# Designing a minibinder for a Verrucomicrobiota sulfotransferase

A tryptophan on a helix, with arginines nearby, marks this site on a sulfotransferase from a Verrucomicrobiota bacterium. Nothing here was measured: every structure and outcome is a computed prediction.

Target sequence: MVSAIEPREMKVSIQTLPFDQRACFIAGQAKSGTTLMVALLDNHPELLVLPEETAYFPTVLTKYGPRGRRAQFDYITQQSLSNVLFGSRCKWGKRDYSNFPTGRFYELFEQAAFDPTNAQKDLLVLMVEAYAATLGRSLENVRRWVEKTPANRNYISSIFSRFPQAKLLVMMRDPRAILAAQIALEKTRRRGRFSVYYVVAHWRVAAKLARRVLNGELSGLVVPYEQLVGEPAMSMEKVCAYLEITLIPRPF

Starting binder, 66 residues: GLQRVLFDFLVIYASSDSEETIRYAIRVVQAMGLKAPDFDPARLLALPTARERRAYVERTARPADD

In silico complex, binder last:
Amino acid sequence: MVSAIEPREMKVSIQTLPFDQRACFIAGQAKSGTTLMVALLDNHPELLVLPEETAYFPTVLTKYGPRGRRAQFDYITQQSLSNVLFGSRCKWGKRDYSNFPTGRFYELFEQAAFDPTNAQKDLLVLMVEAYAATLGRSLENVRRWVEKTPANRNYISSIFSRFPQAKLLVMMRDPRAILAAQIALEKTRRRGRFSVYYVVAHWRVAAKLARRVLNGELSGLVVPYEQLVGEPAMSMEKVCAYLEITLIPRPF
Amino acid sequence: GLQRVLFDFLVIYASSDSEETIRYAIRVVQAMGLKAPDFDPARLLALPTARERRAYVERTARPADD
């Protein structure tokens, strides 16, 4: 008796994907709703959502990749524009990490990063696994892990090269509203530089990405910010369906 | 240029399955001066699928030059 293909293996279900391939990346422009999407997903029991931007593709891999794993690890744990990843407070966040066991996280992450059995795994994956372990989350109960760095919009080829089974959420927003939000942000920060040209340039990159998704050239889901805020139930039904996670009913 | 931004915005938002989102995008591009004499908002809103709406915007609102 010969069975050519088992139906479960043929479908490549989330249950059969190795953990590193259960990624969901959120991309878009700053102020296009990427943080709101993270907040909405963070409560879902089937997801593990990283609470901070990792800048894995735009910085860890591009600047420190050629220098090897130690340099990448040292950048992640000792230096960043946001001071300390998973530290007591990031420079843009209001999140209070005072009750998070940061020392345990760094211990687990370092142990995994330099374990020879993990030499071929991306540090991003080892970071997510260490985060799960620190929270006491079983990886078998995580159908997707979520990373958000808006600049992911510039690294789509690298993302899918390393994570061919990843899901991609592309946030879009009215460029006038993005400009207004960026102006308001720059007024509250001394380091931010106001530049209409960069806001428009970044918007055009995100729009190109969104059009590739809509034209079927790239797998992903485009989420307009205005629809997300105006029709959140409908928007999250589509997001949950795309991520292949259960829809959590909400009372009205 | 501006016309390319308005066109791309409209293409993307016309692909929404939310009529309110499509109407919002129409208001934005009209207020910002989209130059598309062949584009008719009522025609766009009458098209039932995202593919048809996207194709209509592509045909009627694509800028001649940037």
């Amino acid at each position: 008796m010969v069975s050519a293909i088992e139906p479960r293996e043929m479908k490549v279900s989330i249950q059969t994907l190795p953990f590193d391939q259960r990624a969901c990346f959120i991309a878009g422009q700053a102020k296009s709703g990427t943080t709101l999407m993270v907040a909405l997903l963070d409560n879902h029991p089937e997801l593990l959502v990283l609470p901070e931007e990792t800048a894995y593709f735009p910085t860890v891999l591009t600047k420190y990749g050629p220098r090897g794993r130690r340099a990448q690890f040292d950048y992640i744990t000792q230096q960043s524009l946001s001071n300390v990843l998973f530290g007591s407070r990031c420079k843009w966040g209001k999140r209070d990490y005072s009750n998070f066991p940061t020392g345990r996280f760094y211990e687990l992450f370092e142990q995994a990063a330099f374990d020879p059995t993990n030499a071929q795994k991306d540090l991003l994956v080892l970071m997510v696994e260490a985060y799960a372990a620190t929270l006491g989350r079983s990886l078998e109960n995580v159908r997707r892990w979520v990373e958000k760095t808006p600049a992911n919009r510039n690294y789509i080829s690298s993302i899918f090269s390393r994570f061919p089974q990843a899901k991609l959420l592309v946030m879009m927003r009215d460029p006038r509203a993005i400009l207004a939000a960026q102006i308001a942000l720059e007024k509250t920060r001394r380091r931010g530089r106001f530049s209409v040209y960069y806001v428009v340039a970044h918007w055009r990159v995100a729009a190109k990405l969104a059009r590739r998704v809509l034209n079927g050239e790239l797998s992903g889901l485009v989420v307009p910010y205005e629809q997300l805020v105006g029709e959140p139930a409908m928007s999250m039904e589509k997001v949950c369906a795309y991520l292949e996670i259960t829809l959590i009913p909400r009372p009205f | 240029g501006l016309q390319r931004v308005l066109f791309d915005f409209l293409v993307i938002y016309a692909s929404s399955d939310s009529e309110e989102t499509i109407r919002y995008a129409i208001r934005v591009v009209q207020a910002m001066g989209l130059k598309a004499p062949d584009f008719d908002p009522a025609r766009l809103l009458a098209l039932p699928t995202a593919r048809e709406r996207r194709a209509y915007v592509e045909r009627t609102a694509r800028p001649a030059d940037d």

The binder's first helix lies against that tryptophan, target W203, while the following loop and second helix meet target Q227 and D174. Each candidate makes substitutions in the working design, the best binder so far, and is compared with it.

## 1. What does S18F do in the loop after the first helix?

Prediction: The candidate ranks far lower and is dropped. Binder S18 rests against target Q227 and hydrogen-bonds to E231. Phenylalanine touches both and reaches target M234, but cannot keep the hydrogen bond. This polar spot probably suits a small hydroxyl better than a bulky ring.

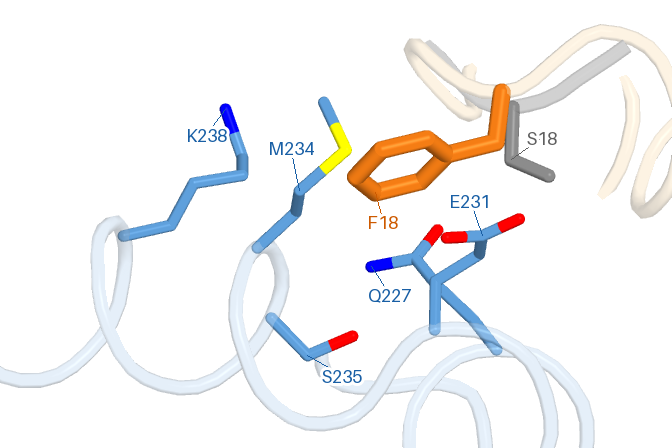
S18F near target Q227, E231 and M234, with the old side chain gray, the new one orange and target residues blue. Only one of the repeated predictions is pictured each time, with dashes for its possible hydrogen bonds; the text follows the consensus of the predictions, so the two can differ.

## 2. How do F9K and T21I fare together?

Prediction: Predicted binding is greatly reduced, and both are discarded. Binder F9, on the first helix, nestles against target D174, P175 and W203; T21, on the second, meets target P224 and Q227. The candidate cannot be placed reliably. Trading an aromatic ring for a charge beside tryptophan and proline is a plausible cause, though T21I may contribute.

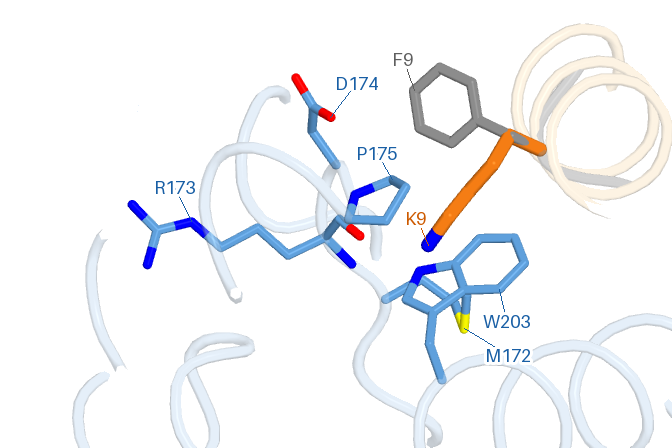
F9K laid onto the earlier design's pose, near target D174, P175 and W203.

## 3. What follows from Y13F with Y24T?

Prediction: The pair underperforms badly in silico and is not kept. Binder Y13, on the first helix, hydrogen-bonds to target E226 and the M172 backbone. Y24, on the second, hydrogen-bonds to target D174 and lies against E226. No dependable binding arrangement emerges. Phenylalanine lacks the hydroxyl and threonine lacks the reach, so either loss could be responsible.

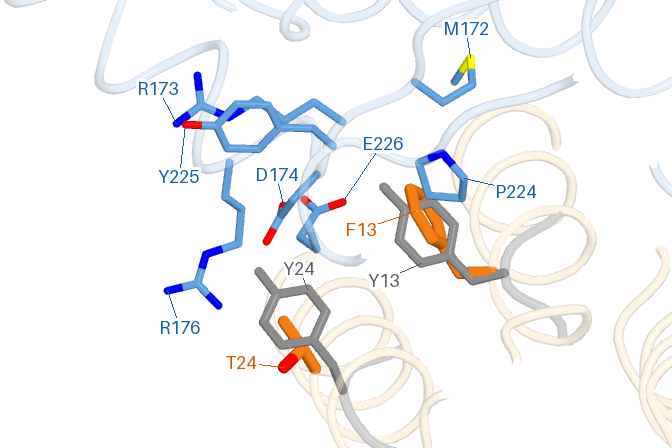
Y13F and Y24T near target M172, D174, P224 and E226.

## 4. What is the effect of F7Q on the first helix?

Prediction: Predicted binding is essentially unchanged, so F7 stays. The phenylalanine only grazes target R211, and glutamine makes no lasting contact. Binder R4 also ceases to sit near R211, without evident benefit. Position 7 seems peripheral.

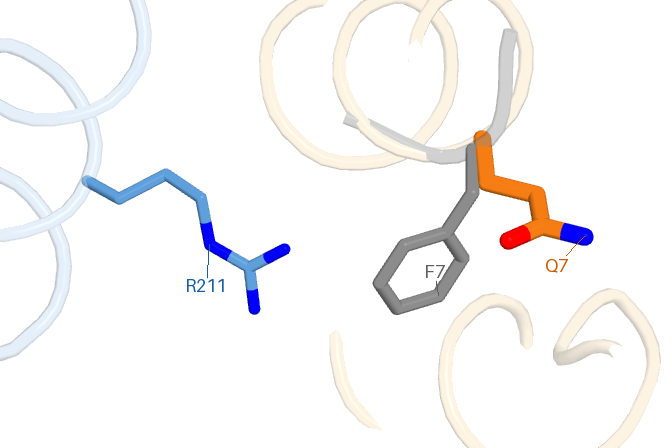
F7Q beside target R211.

## 5. What happens when R4E reverses a charge on the first helix?

Prediction: This substitution is predicted to strengthen binding and enters the working design. Binder R4 puts a positive charge near target R211, whereas glutamate forms a salt bridge with target R204. Replacing repulsion with attraction along this arginine-bearing helix likely explains the gain.

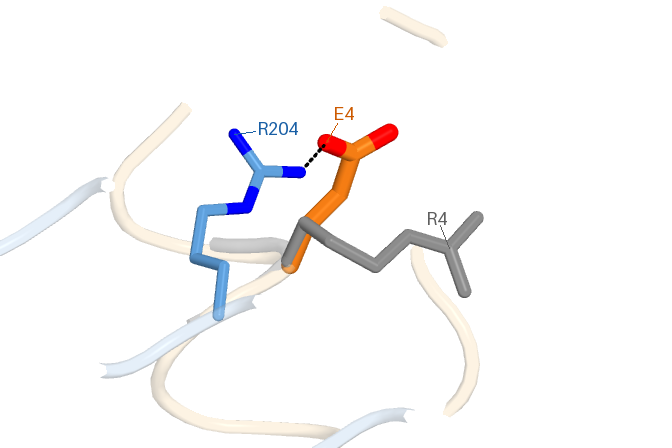
R4E beside target R204.

## 6. How does the binder respond to S15D and D17S?

Prediction: It ranks much lower, and neither substitution is retained. At the end of the first helix, D15 touches target L214 as serine does, but brings a charge to a nonpolar neighbor. In the loop, S17 gives up aspartate's hydrogen bond to target Q227 and salt bridge with K238. Binder T21 also loses target P224, and binder E20 sits near the like-charged target E231. Either substitution could account for the decline.

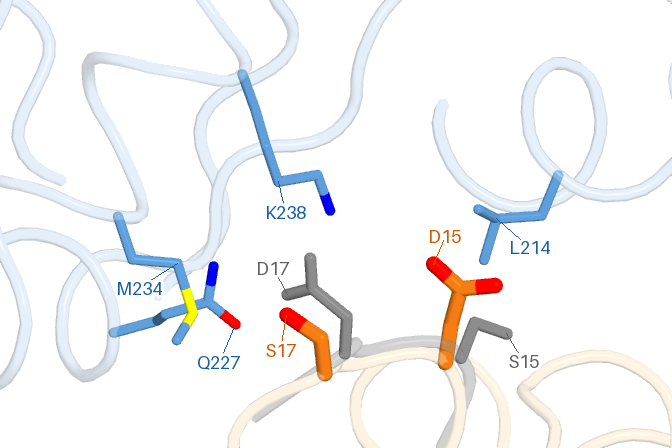
S15D and D17S near target L214, Q227, M234 and K238.

## 7. What comes of combining Y24R and E58N?

Prediction: The combination is predicted to weaken binding and is set aside. Binder R24 still touches target E226 but loses tyrosine's hydrogen bond and packing with D174. On the fourth helix, N58 makes a hydrogen bond to target R211 in place of a salt bridge. Binder F7 settles against R211, while T21 leaves target P224. Both substitutions give up a polar interaction or its charge pairing, and their costs cannot be separated.

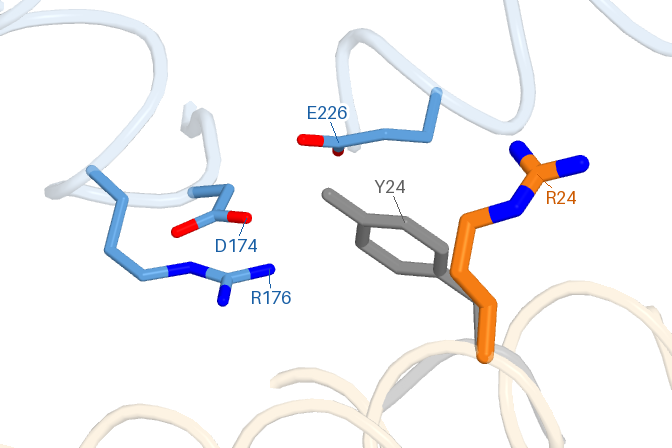
Y24R near target D174, R176 and E226.

## 8. Where do E20D and A31E leave the design?

Prediction: The candidate outperforms the working design in silico and replaces it. On the second helix, binder A31 has no lasting target contact, but glutamate reaches target R176 to form a salt bridge. D20 sits near target E231, an acid facing an acid, where E20 makes only glancing contact. The new bridge is the more obvious explanation, although the substitutions are tested only together.

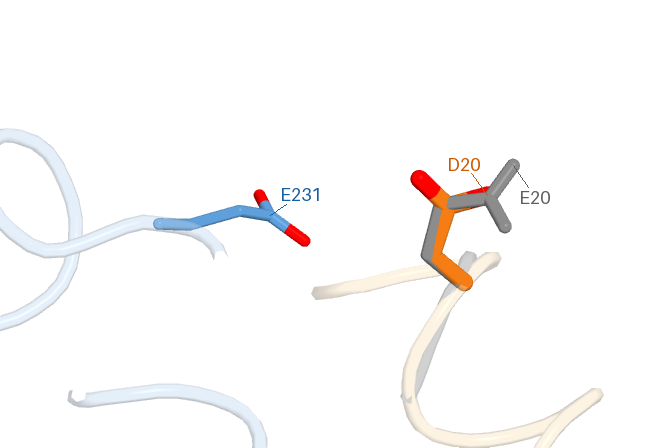
E20D beside target E231.

## 9. What do I12L and Y24R do as a pair?

Prediction: Predicted binding is sharply reduced, so neither goes forward. Binder I12, on the first helix, fits among target M172, A207, A210, R211 and L214, while Y24 hydrogen-bonds to target D174. The candidate has no trustworthy placement. Since candidate 7 holds its position with Y24R, leucine's different branching may add to the damage, but the backgrounds differ.

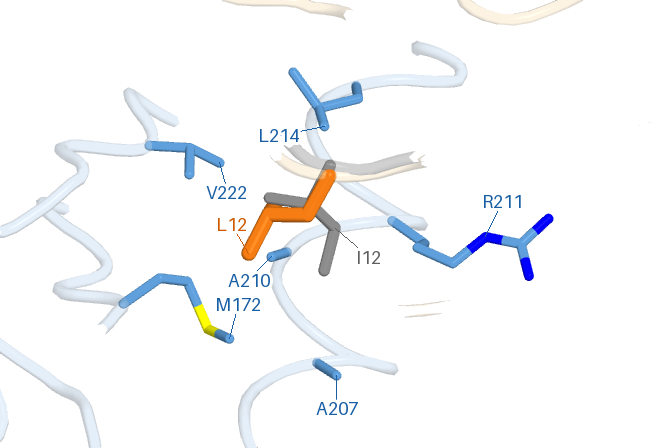
I12L laid onto the earlier design's pose, near target M172, A207, A210, R211 and L214.

## 10. How do D20R and M32E affect the second helix's contacts?

Prediction: Predicted binding is improved, and both join the working design. Binder R20 replaces an acid near target E231, lying against that residue and hydrogen-bonding to the G230 backbone. E32 keeps methionine's contact with target R176 and adds a salt bridge. Binder T21 also gains a hydrogen bond to target Q227. Better charge matching at either position could underlie the gain.

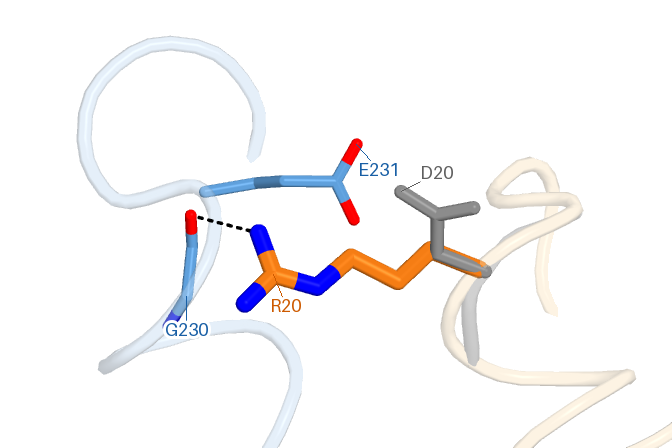
D20R beside target G230 and E231.

## 11. What does the loop substitution S16A change?

Prediction: The ranking holds about level, and S16 remains. Alanine loses serine's hydrogen bond to target Q227, but the backbones of binder D17 and S18 pick up hydrogen bonds to that residue. This may offset the loss, along with S18's lost bond to target E231 and T21's lost contact with target P224.

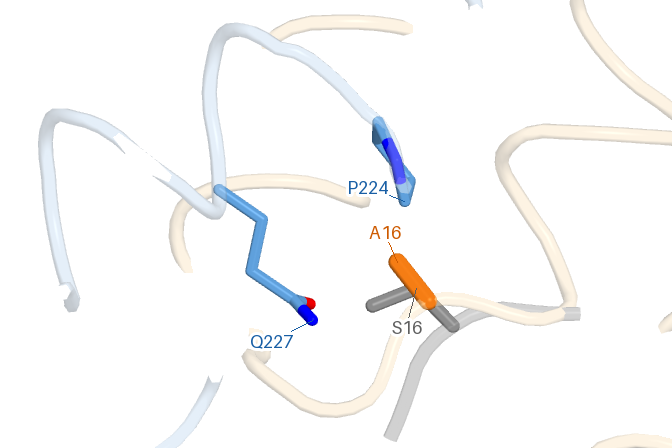
S16A near target P224 and Q227.

## 12. How does F7W compare?

Prediction: It performs about equally in silico and is not adopted. Tryptophan, like binder F7, merely brushes target R211, so the larger ring apparently finds little to grip. Binder R62 no longer sits near R211, with no clear effect.

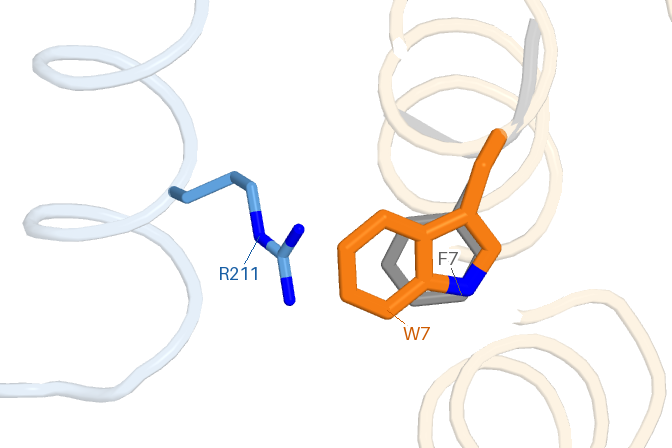
F7W beside target R211.

## 13. What results from V11Y with P41A?

Prediction: Predicted binding hardly moves, and the working design stands. On the first helix, Y11 keeps valine's contact with target R211 and adds a hydrogen bond to N215, while binder T21 loses its bond to target Q227. These changes may cancel. Position 41, on the third helix, makes no stable target contact either way.

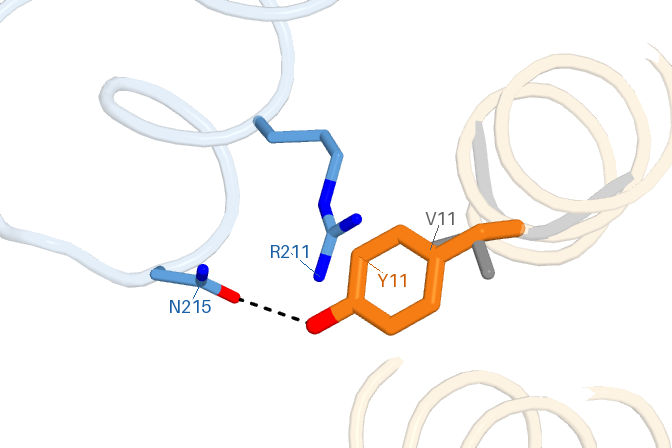
V11Y near target R211 and N215.

## 14. What happens with I12A and Y24F?

Prediction: The candidate ranks far below the working design and is discarded. Alanine removes most of the binder side chain lying between target M172, A207 and L214, and phenylalanine removes the hydroxyl that bonds to target D174. No reliable complex is predicted. Lost nonpolar packing, the lost hydrogen bond or both could be responsible.

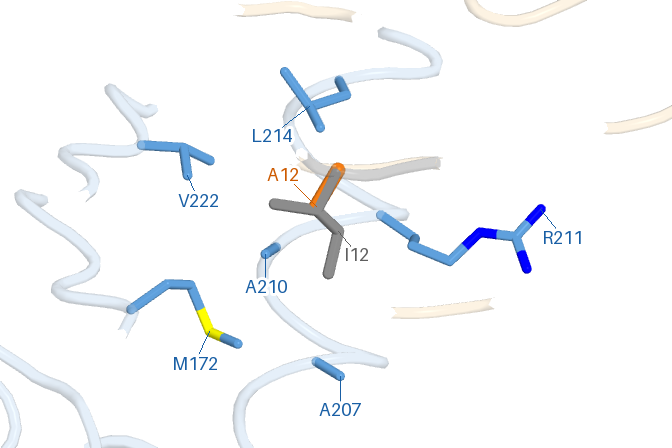
I12A laid onto the earlier design's pose, near target M172, A207, A210, R211 and L214.

## 15. How do V11L and R43E perform?

Prediction: There is no real change in predicted binding, and neither is kept. Binder L11 leans on target R211 just as valine does. Position 43, on the third helix, makes no sustained contact with either charge, which probably explains why the reversal goes unnoticed.

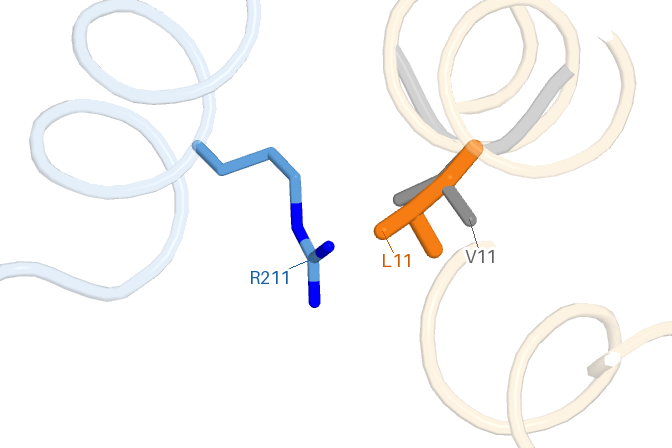
V11L beside target R211.

## 16. What is the effect of E32A?

Prediction: The candidate ranks about the same, so E32 stays. Alanine loses the packing and salt bridge with target R176, while binder V5 gains contact with target P175. Binder E31 may be partner enough for R176. This also suggests that D20R supplies much of candidate 10's gain.

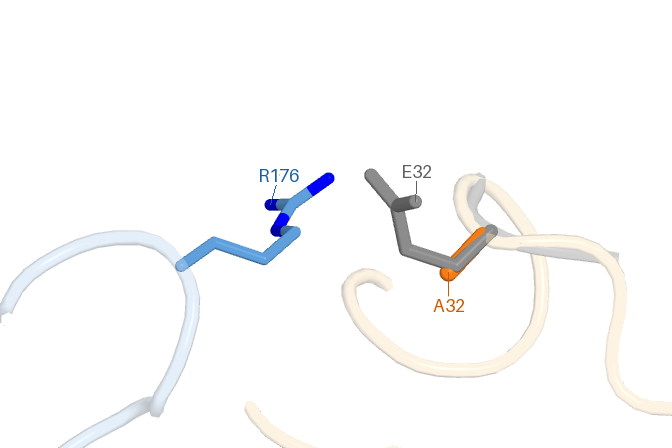
E32A beside target R176.

## 17. What do F7Y and E31A do together?

Prediction: Predicted binding is about unchanged, and neither is carried forward. Binder Y7 only skims target R211, and binder R62 again ceases to sit near it. A31 loses the salt bridge with target R176, but binder E32 remains available, so the neighboring glutamates may cover for each other.

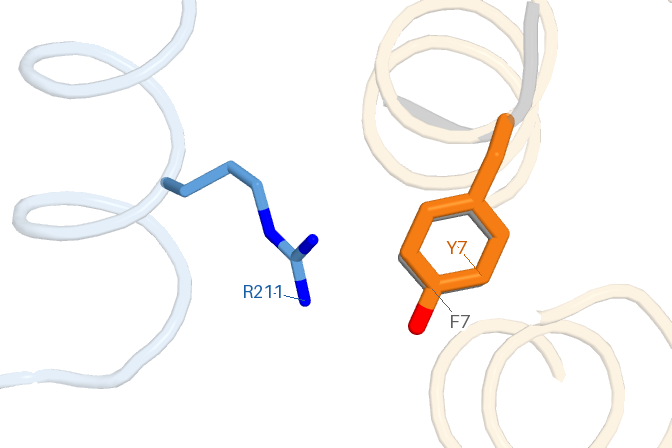
F7Y beside target R211.

## What does this target want from a binder?

The best design is candidate 10, which carries R4E, E20R, A31E and M32E relative to the start. It ranks far higher than the starting binder, with a confidently predicted interface.

Final sequence: GLQEVLFDFLVIYASSDSERTIRYAIRVVQEEGLKAPDFDPARLLALPTARERRAYVERTARPADD

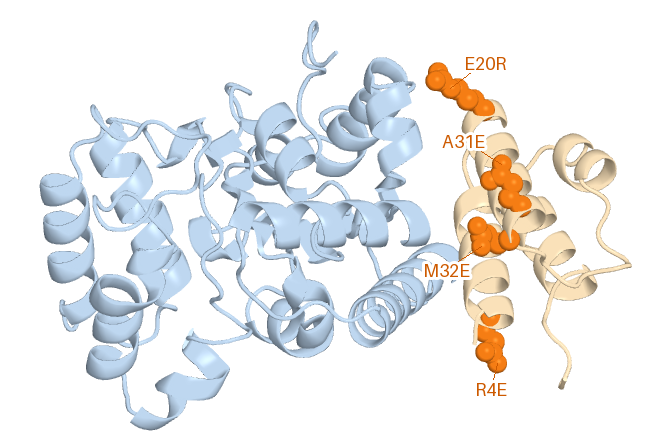
The final complex, with the target pale blue, the binder pale orange and side chains that differ from the start as orange spheres.

The predictions favor a nonpolar core: aromatic binder F9 against target P175 and W203, and branched I12 among target M172, A207 and L214. Beside it, binder Y13 and Y24 offer rings for packing and hydroxyls for target E226 and D174. Every candidate altering these positions ranks lower, though always with a second substitution, so their individual importance is inferred.

In the loop, the predictions favor small polar residues, with binder D17 paired with target K238 and S18 bonded to target E231. Around the edge they favor complementary charge: acids at binder 8 and 58 for target R211, an acid at 31 or 32 for target R176, and arginine at 20 near target E231. Glutamate is also preferred at binder 4, although its bridge to target R204 is not among the final modelled contacts.

Binder positions 7, 11, 16, 41 and 43 tolerate the substitutions tried without benefit. The predictions argue against a bulky ring at 18 or arginine at 4, and suggest avoiding charge at 9 or 15, reshaping I12 and removing the tyrosine hydroxyls.